The target is the regulatory protein RecX from Erythrobacteraceae.

Target sequence: MRKIRERGVAEGEELDPAAVVERLIELKYVDDEAYAMSKAGGLLRKGYGARRVEQALRADGIDEGLRGDLTPSEVETRRAVILLARKRRFGPFGDALPDGLEGHKKREKQIAAIVRAGHGFDAARTVVEANSEEELDEWLIDAQEAER

Starting binder sequence: MSREELEAELERLEAREQKLIKKLIALVHRQQRIRADPDNPDAEEQMLELEAQIDEVGEKLEAVETREEQVREALQ

In silico complex, binder last:
Amino acid sequence: MRKIRERGVAEGEELDPAAVVERLIELKYVDDEAYAMSKAGGLLRKGYGARRVEQALRADGIDEGLRGDLTPSEVETRRAVILLARKRRFGPFGDALPDGLEGHKKREKQIAAIVRAGHGFDAARTVVEANSEEELDEWLIDAQEAER
Amino acid sequence: MSREELEAELERLEAREQKLIKKLIALVHRQQRIRADPDNPDAEEQMLELEAQIDEVGEKLEAVETREEQVREALQ
């Protein structure tokens, strides 16, 4: 590539390659951060949980450090799982489930659906087994107060 | 497929769904136990492996649910 090398020599004296590389890295990181924040927020507003957020960001090539910084808070997580349950009519947002084996199976299916959306088992069980919407509102408030 | 064949297929799908749900819940319980053990040096690797297994079971559940919906629609 002698022609390219000759043109590169004309360019090279005015450029510090290490400084240019550092600047390009900084610009890419800032772009990635804005993108990742927007995507994480969008997924949470759709009712997805932390596992799905992590998977989506990893699939888009967002580095581990930035993904760690964007881990949903407890408040964000509880808000998202309650939203999902409301949309899918799980737990107190749906019809009362029968007692006994049939109800147990139906609750397990709801828990499974919530876990598949990226939420943890404890959060899924809390939502599905709640006796009222007010109970879940209080659960969310507990997390908000703990963050203060 | 005849009505009888569709009903038999639905029963097989529901049995498979029940097994997959129980497996999913067991995997999530294992994940919770690993998080609760502060002295486990392999926790991060085990968590990643469990996440992969949970995703695989979730994909199988989605396929079963899709097929169940198709069969139920054919039975109406």

All structures and effects on binding described here are computed predictions, not laboratory measurements.

What does Q32D, in the binder's first helix, do?

Result: It is predicted to stabilize the complex and is carried forward. Gln32 hydrogen-bonds to target Asp122, whereas Asp32 nestles against the target's Gly120, Phe121 and Asp122 and hydrogen-bonds to the backbone of the last two. A short carboxylate suits backbone NH groups, which probably outweighs the like charge of Asp122.

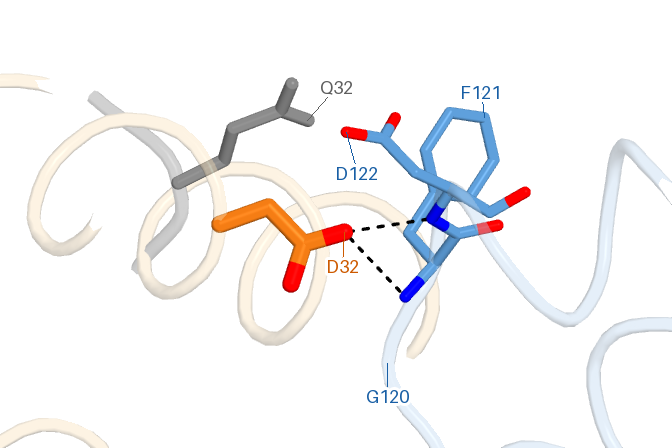
Q32D beside target Gly120, Phe121 and Asp122, with the old side chain gray, the new one orange and target residues blue. The close-ups each come from a single predicted structure, whose polar contacts are dashed; the text counts only contacts that most of the models share.

How does E17K/E65L, with a swap in each helix, compare with the best design so far?

Result: This mutant is predicted to destabilize the complex severely. No reliable binding arrangement emerges. The original glutamates form salt bridges, Glu17 with target Lys109 and Glu65 with target Arg116. Neither replacement can do so, and either loss could be responsible.

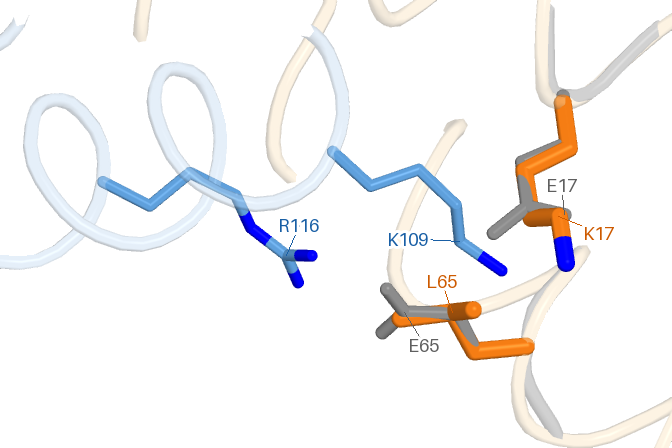
E17K/E65L overlaid on the earlier design's pose, with target Lys109 and Arg116.

What happens with I54V/E65R, both in the second helix?

Result: Strong destabilization is predicted, and the binder cannot be placed with confidence. Binder Ile54 only grazes target Arg51, while Glu65 pairs with target Arg116. Reversing that charge seems the likelier cause, though the swaps are not separated.

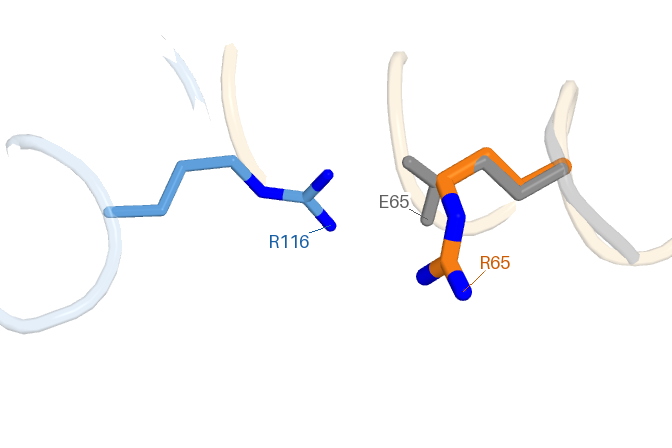
E65R overlaid on the earlier design's pose, with target Arg116.

What about I25K, in the first helix?

Result: The swap is predicted to destabilize the complex. Ile25 rests against the target's Glu108, Ile111 and Phe121. Lysine keeps Phe121 and forms a salt bridge with Glu108, but loses Ile111, and binder Lys22 gives up its own bridge to Glu108. Hydrophobic packing appears more valuable here than a relocated charge pair.

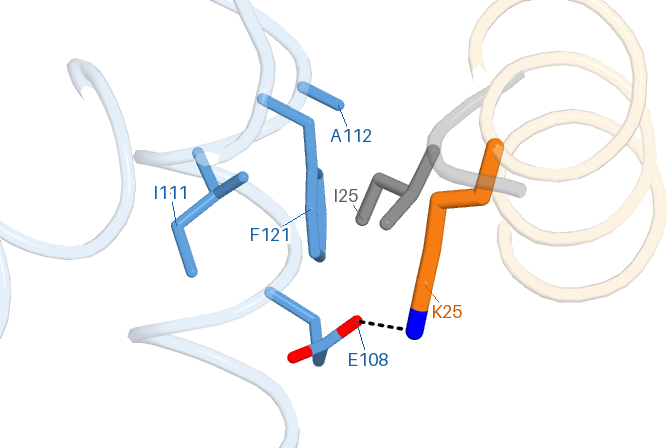
I25K with target Glu108, Ile111, Ala112 and Phe121.

How does E65W fare by itself?

Result: It is predicted to destabilize the complex greatly. Tryptophan lies against target Lys109 instead of forming a salt bridge with target Arg116. That arginine turns to binder Glu62 and the Gly58 backbone, leaving binder Leu24 and Leu61. This suggests that Glu65 both pairs with Arg116 and holds it against the leucines.

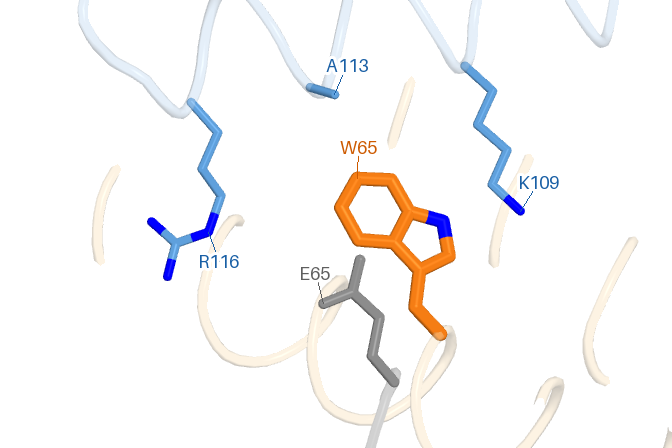
E65W with target Lys109, Ala113 and Arg116.

What follows from D32Y?

Result: The model predicts a much less stable complex. Tyrosine touches target Asp122 but lacks the aspartate's hydrogen bonds to the target backbone, and binder Val28 loses contact with target Gly120. The ring is probably too bulky to sit close to this loop.

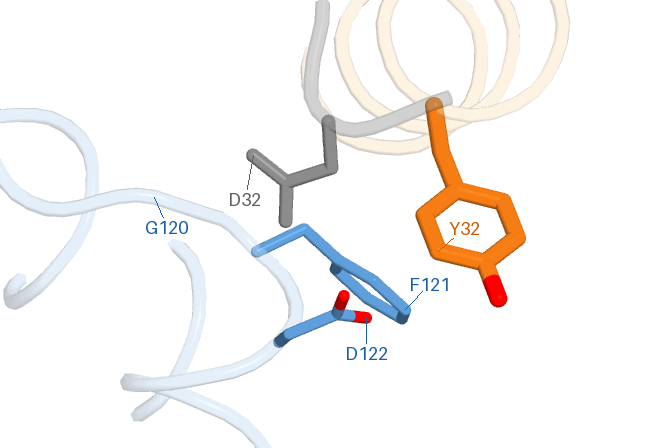
D32Y with target Gly120, Phe121 and Asp122.

What is the effect of D55E/L61Y, in the second helix?

Result: Predicted stability is essentially unchanged, and the best design so far stays. Glu55 retains the hydrogen bond to target Gln55 and adds a salt bridge with target Arg52. Tyr61 leans on target Arg116 as leucine does, while binder Leu24 loses target Ala112. These gains and losses may cancel.

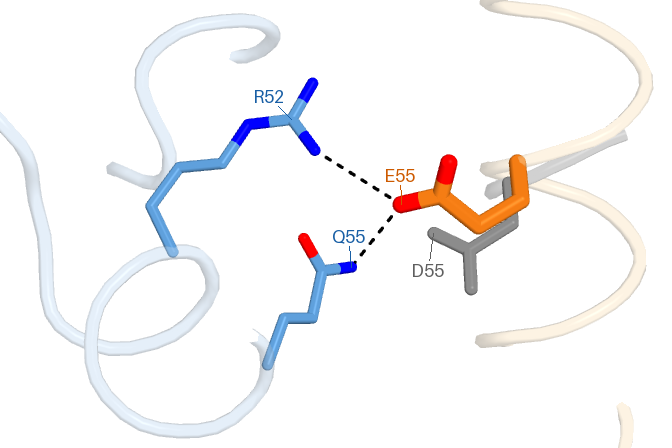
D55E with target Arg52 and Gln55.

What does L48Q, also in the second helix, do?

Result: It is predicted to stabilize the complex, and joins Q32D in the best design so far. Neither leucine nor glutamine makes a consistent target contact in this comparison, so the contacts leave the gain unexplained.

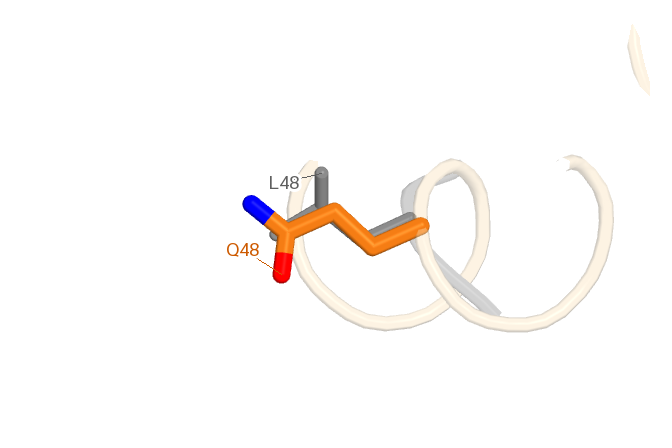
L48Q, with no target residue near enough to be drawn.

How does E51A/E62D compare?

Result: This mutant is predicted to destabilize the complex. Binder Glu51 lies along target Arg51 and forms a salt bridge with it, while alanine makes no lasting contact. Asp62 gains a bridge to target Arg116, which Glu62 only brushes. The trade seems unfavorable, but neither swap can be singled out.

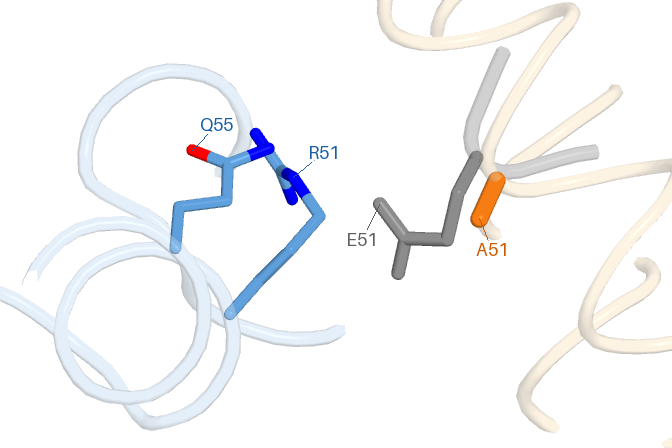
E51A with target Arg51 and Gln55.

What happens with L61F/E65R?

Result: The complex is predicted to be heavily destabilized. No dependable pose is found. Binder Leu61 and Glu65 both engage target Arg116, through packing and charge respectively. Since an earlier mutant tolerates an aromatic ring at 61, suspicion falls mainly on placing one arginine opposite another.

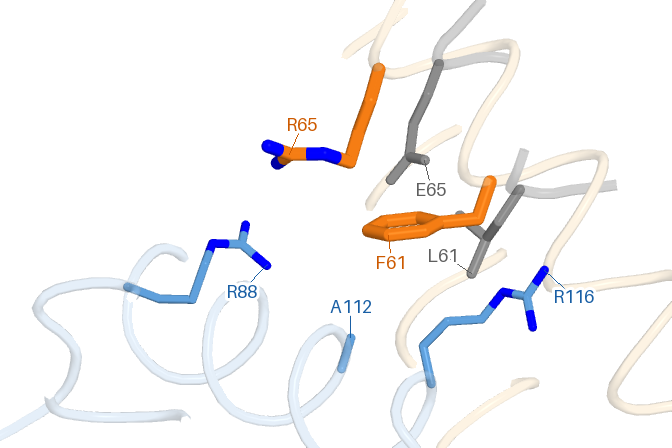
L61F/E65R with target Arg88, Ala112 and Arg116.

And E44D/E65S, both in the second helix?

Result: A large destabilization is predicted. Asp44 withdraws from the like charge of target Glu64, but Ser65 loses the salt bridge with target Arg116, and neither keeps a regular target contact. Large, small and positive replacements for Glu65 have all fared badly, which points to the missing negative charge.

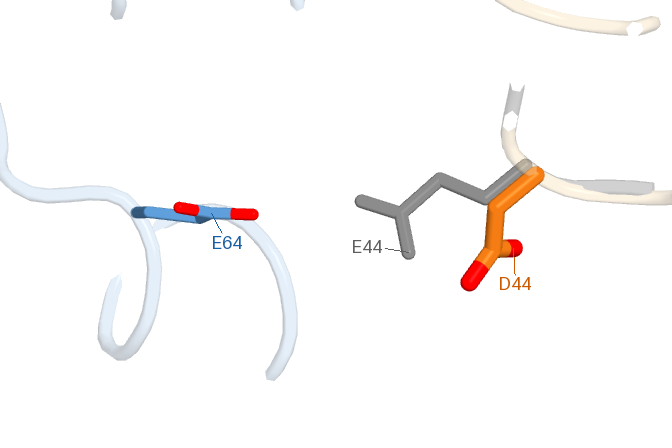
E44D with target Glu64.

What comes of H29R/E51S, with a swap in each helix?

Result: The pair is predicted to stabilize the complex, and both swaps enter the best design so far. Arg29 lies against target Phe121, as histidine does. Ser51 gives up the salt bridge with target Arg51 and only skims that residue and target Gln55, while binder Glu44 gains a bridge to target Arg58. Arginine may suit the aromatic ring, or serine may let the helix settle differently; the credit cannot be divided. Evidently the bridge from position 51 is dispensable.

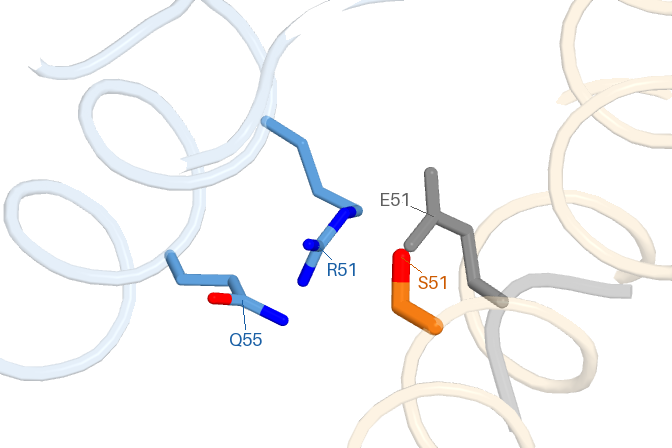
E51S with target Arg51 and Gln55.

What does Q18F/E73A do?

Result: It leaves predicted stability about level and is not adopted. Phe18 keeps the glutamine's contact with target Lys105 and reaches target Lys109, but binder Glu17 stops packing against Lys109, so one contact may merely replace another. Binder position 73 has no steady target contact either way.

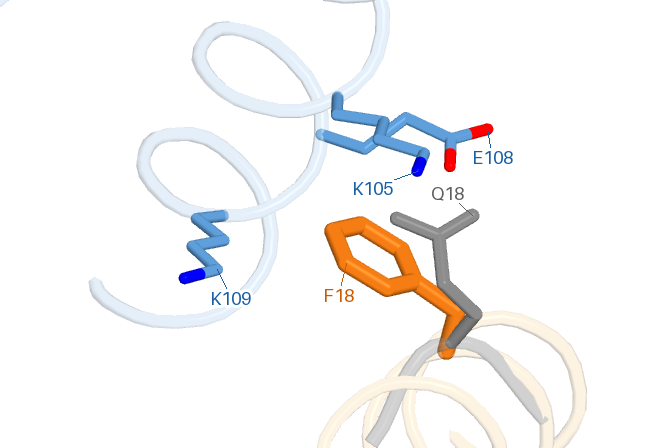
Q18F with target Lys105, Glu108 and Lys109.

How does S51L fare?

Result: It is predicted to destabilize the complex sharply. Leucine makes fuller contact with target Arg51 than serine does, yet the salt bridge between binder Glu44 and target Arg58 disappears. A branched hydrophobic side chain may fit poorly on this polar surface and shift the second helix.

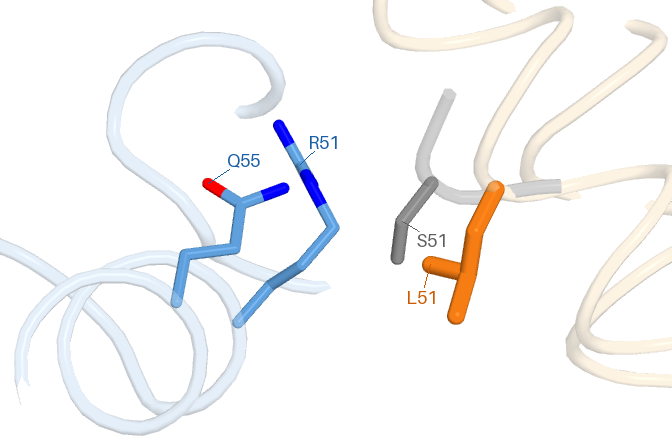
S51L with target Arg51 and Gln55.

What about Q18R, in the first helix?

Result: The predicted effect is neutral, so Gln18 stays. Arginine exchanges packing against target Lys105 for a like-charge encounter with it, while binder Gln48 gains a hydrogen bond to target Arg58. Position 18 appears permissive.

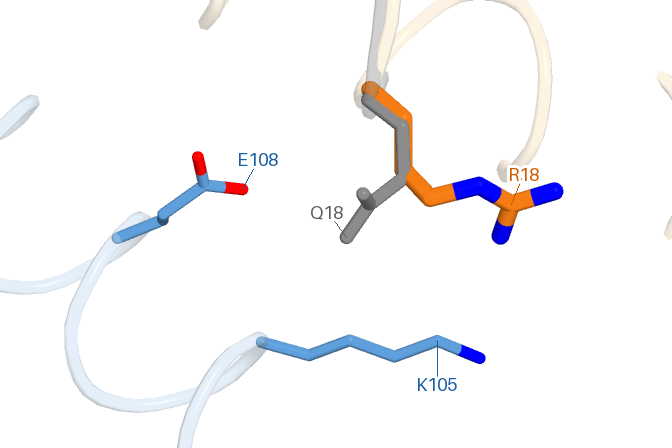
Q18R with target Lys105 and Glu108.

What is the effect of L24F, in the same helix?

Result: The swap is predicted to destabilize the complex markedly. Leu24 fits against the target's Ala112, Val115 and Arg116, and phenylalanine loses Ala112. Binder Val28 also loses target Gly120, and binder Glu44 its bridge to target Arg58. The larger ring probably pushes the surfaces out of alignment.

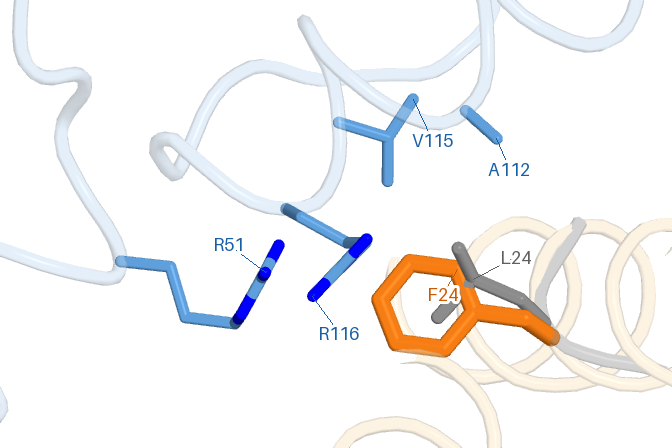
L24F with target Arg51, Ala112, Val115 and Arg116.

What happens with K22N?

Result: Predicted stability hardly moves, and the swap is not kept. Asparagine trades the lysine's salt bridge with target Glu108 for a glancing contact. Binder Gln18 leaves target Lys105 and hydrogen-bonds to Glu108, which may compensate.

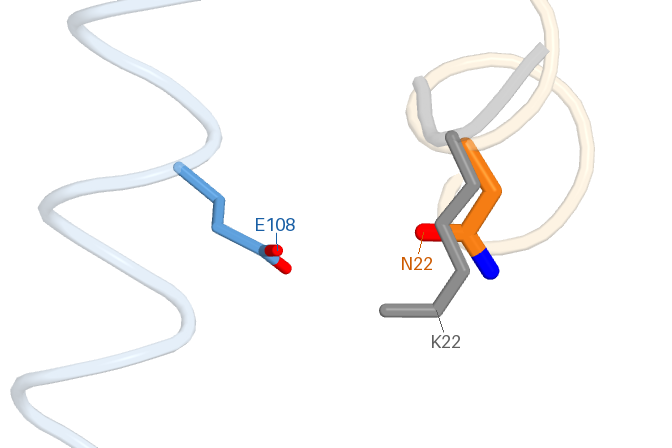
K22N with target Glu108.

The best design overall carries H29R/Q32D/L48Q/E51S. It is predicted to form a far more stable complex than the starting binder, with a confidently modelled interface.

Final binder sequence: MSREELEAELERLEAREQKLIKKLIALVRRQDRIRADPDNPDAEEQMQELSAQIDEVGEKLEAVETREEQVREALQ

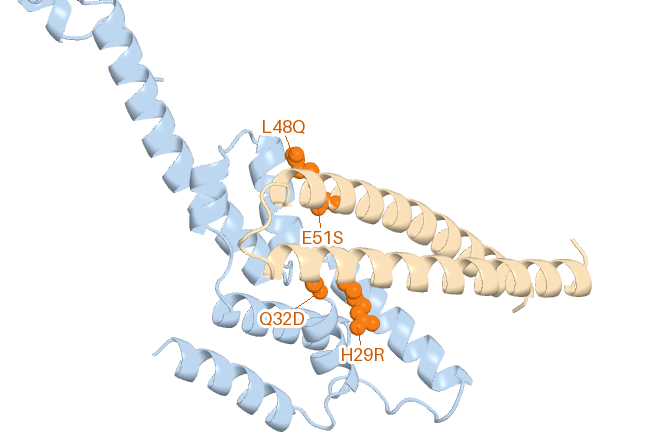
The final complex, with the target pale blue, the binder pale orange and side chains that differ from the start as orange spheres.

The predictions favor a first helix that lays aliphatic side chains, Ile21, Leu24, Ile25 and Val28, across the target surface around Ile111, Ala112, Val115 and Phe121. Both an aromatic ring at 24 and a lysine at 25 are disfavored. Further along, they favor aspartate at 32, where it hydrogen-bonds to the backbone of target Phe121, over glutamine and especially tyrosine.

On the second helix, the clearest preference is for Glu65 opposite target Arg116, with Leu61 alongside. Every mutant lacking this glutamate is predicted to be far less stable. Ser51 is favored in combination with Arg29, while leucine at 51 is one to avoid. Glutamine is preferred to leucine at 48 and lies against target Arg58 in the final model.

Binder Glu17 and Glu44 pair with target Lys109 and Arg58 respectively, though neither is tested alone, and binder positions 18 and 22 tolerate the swaps tried. Overall, the predictions favor a closely fitted hydrophobic center with well-placed acidic side chains at its edges, and give no reliable reward for extra bulk or for a new salt bridge as such.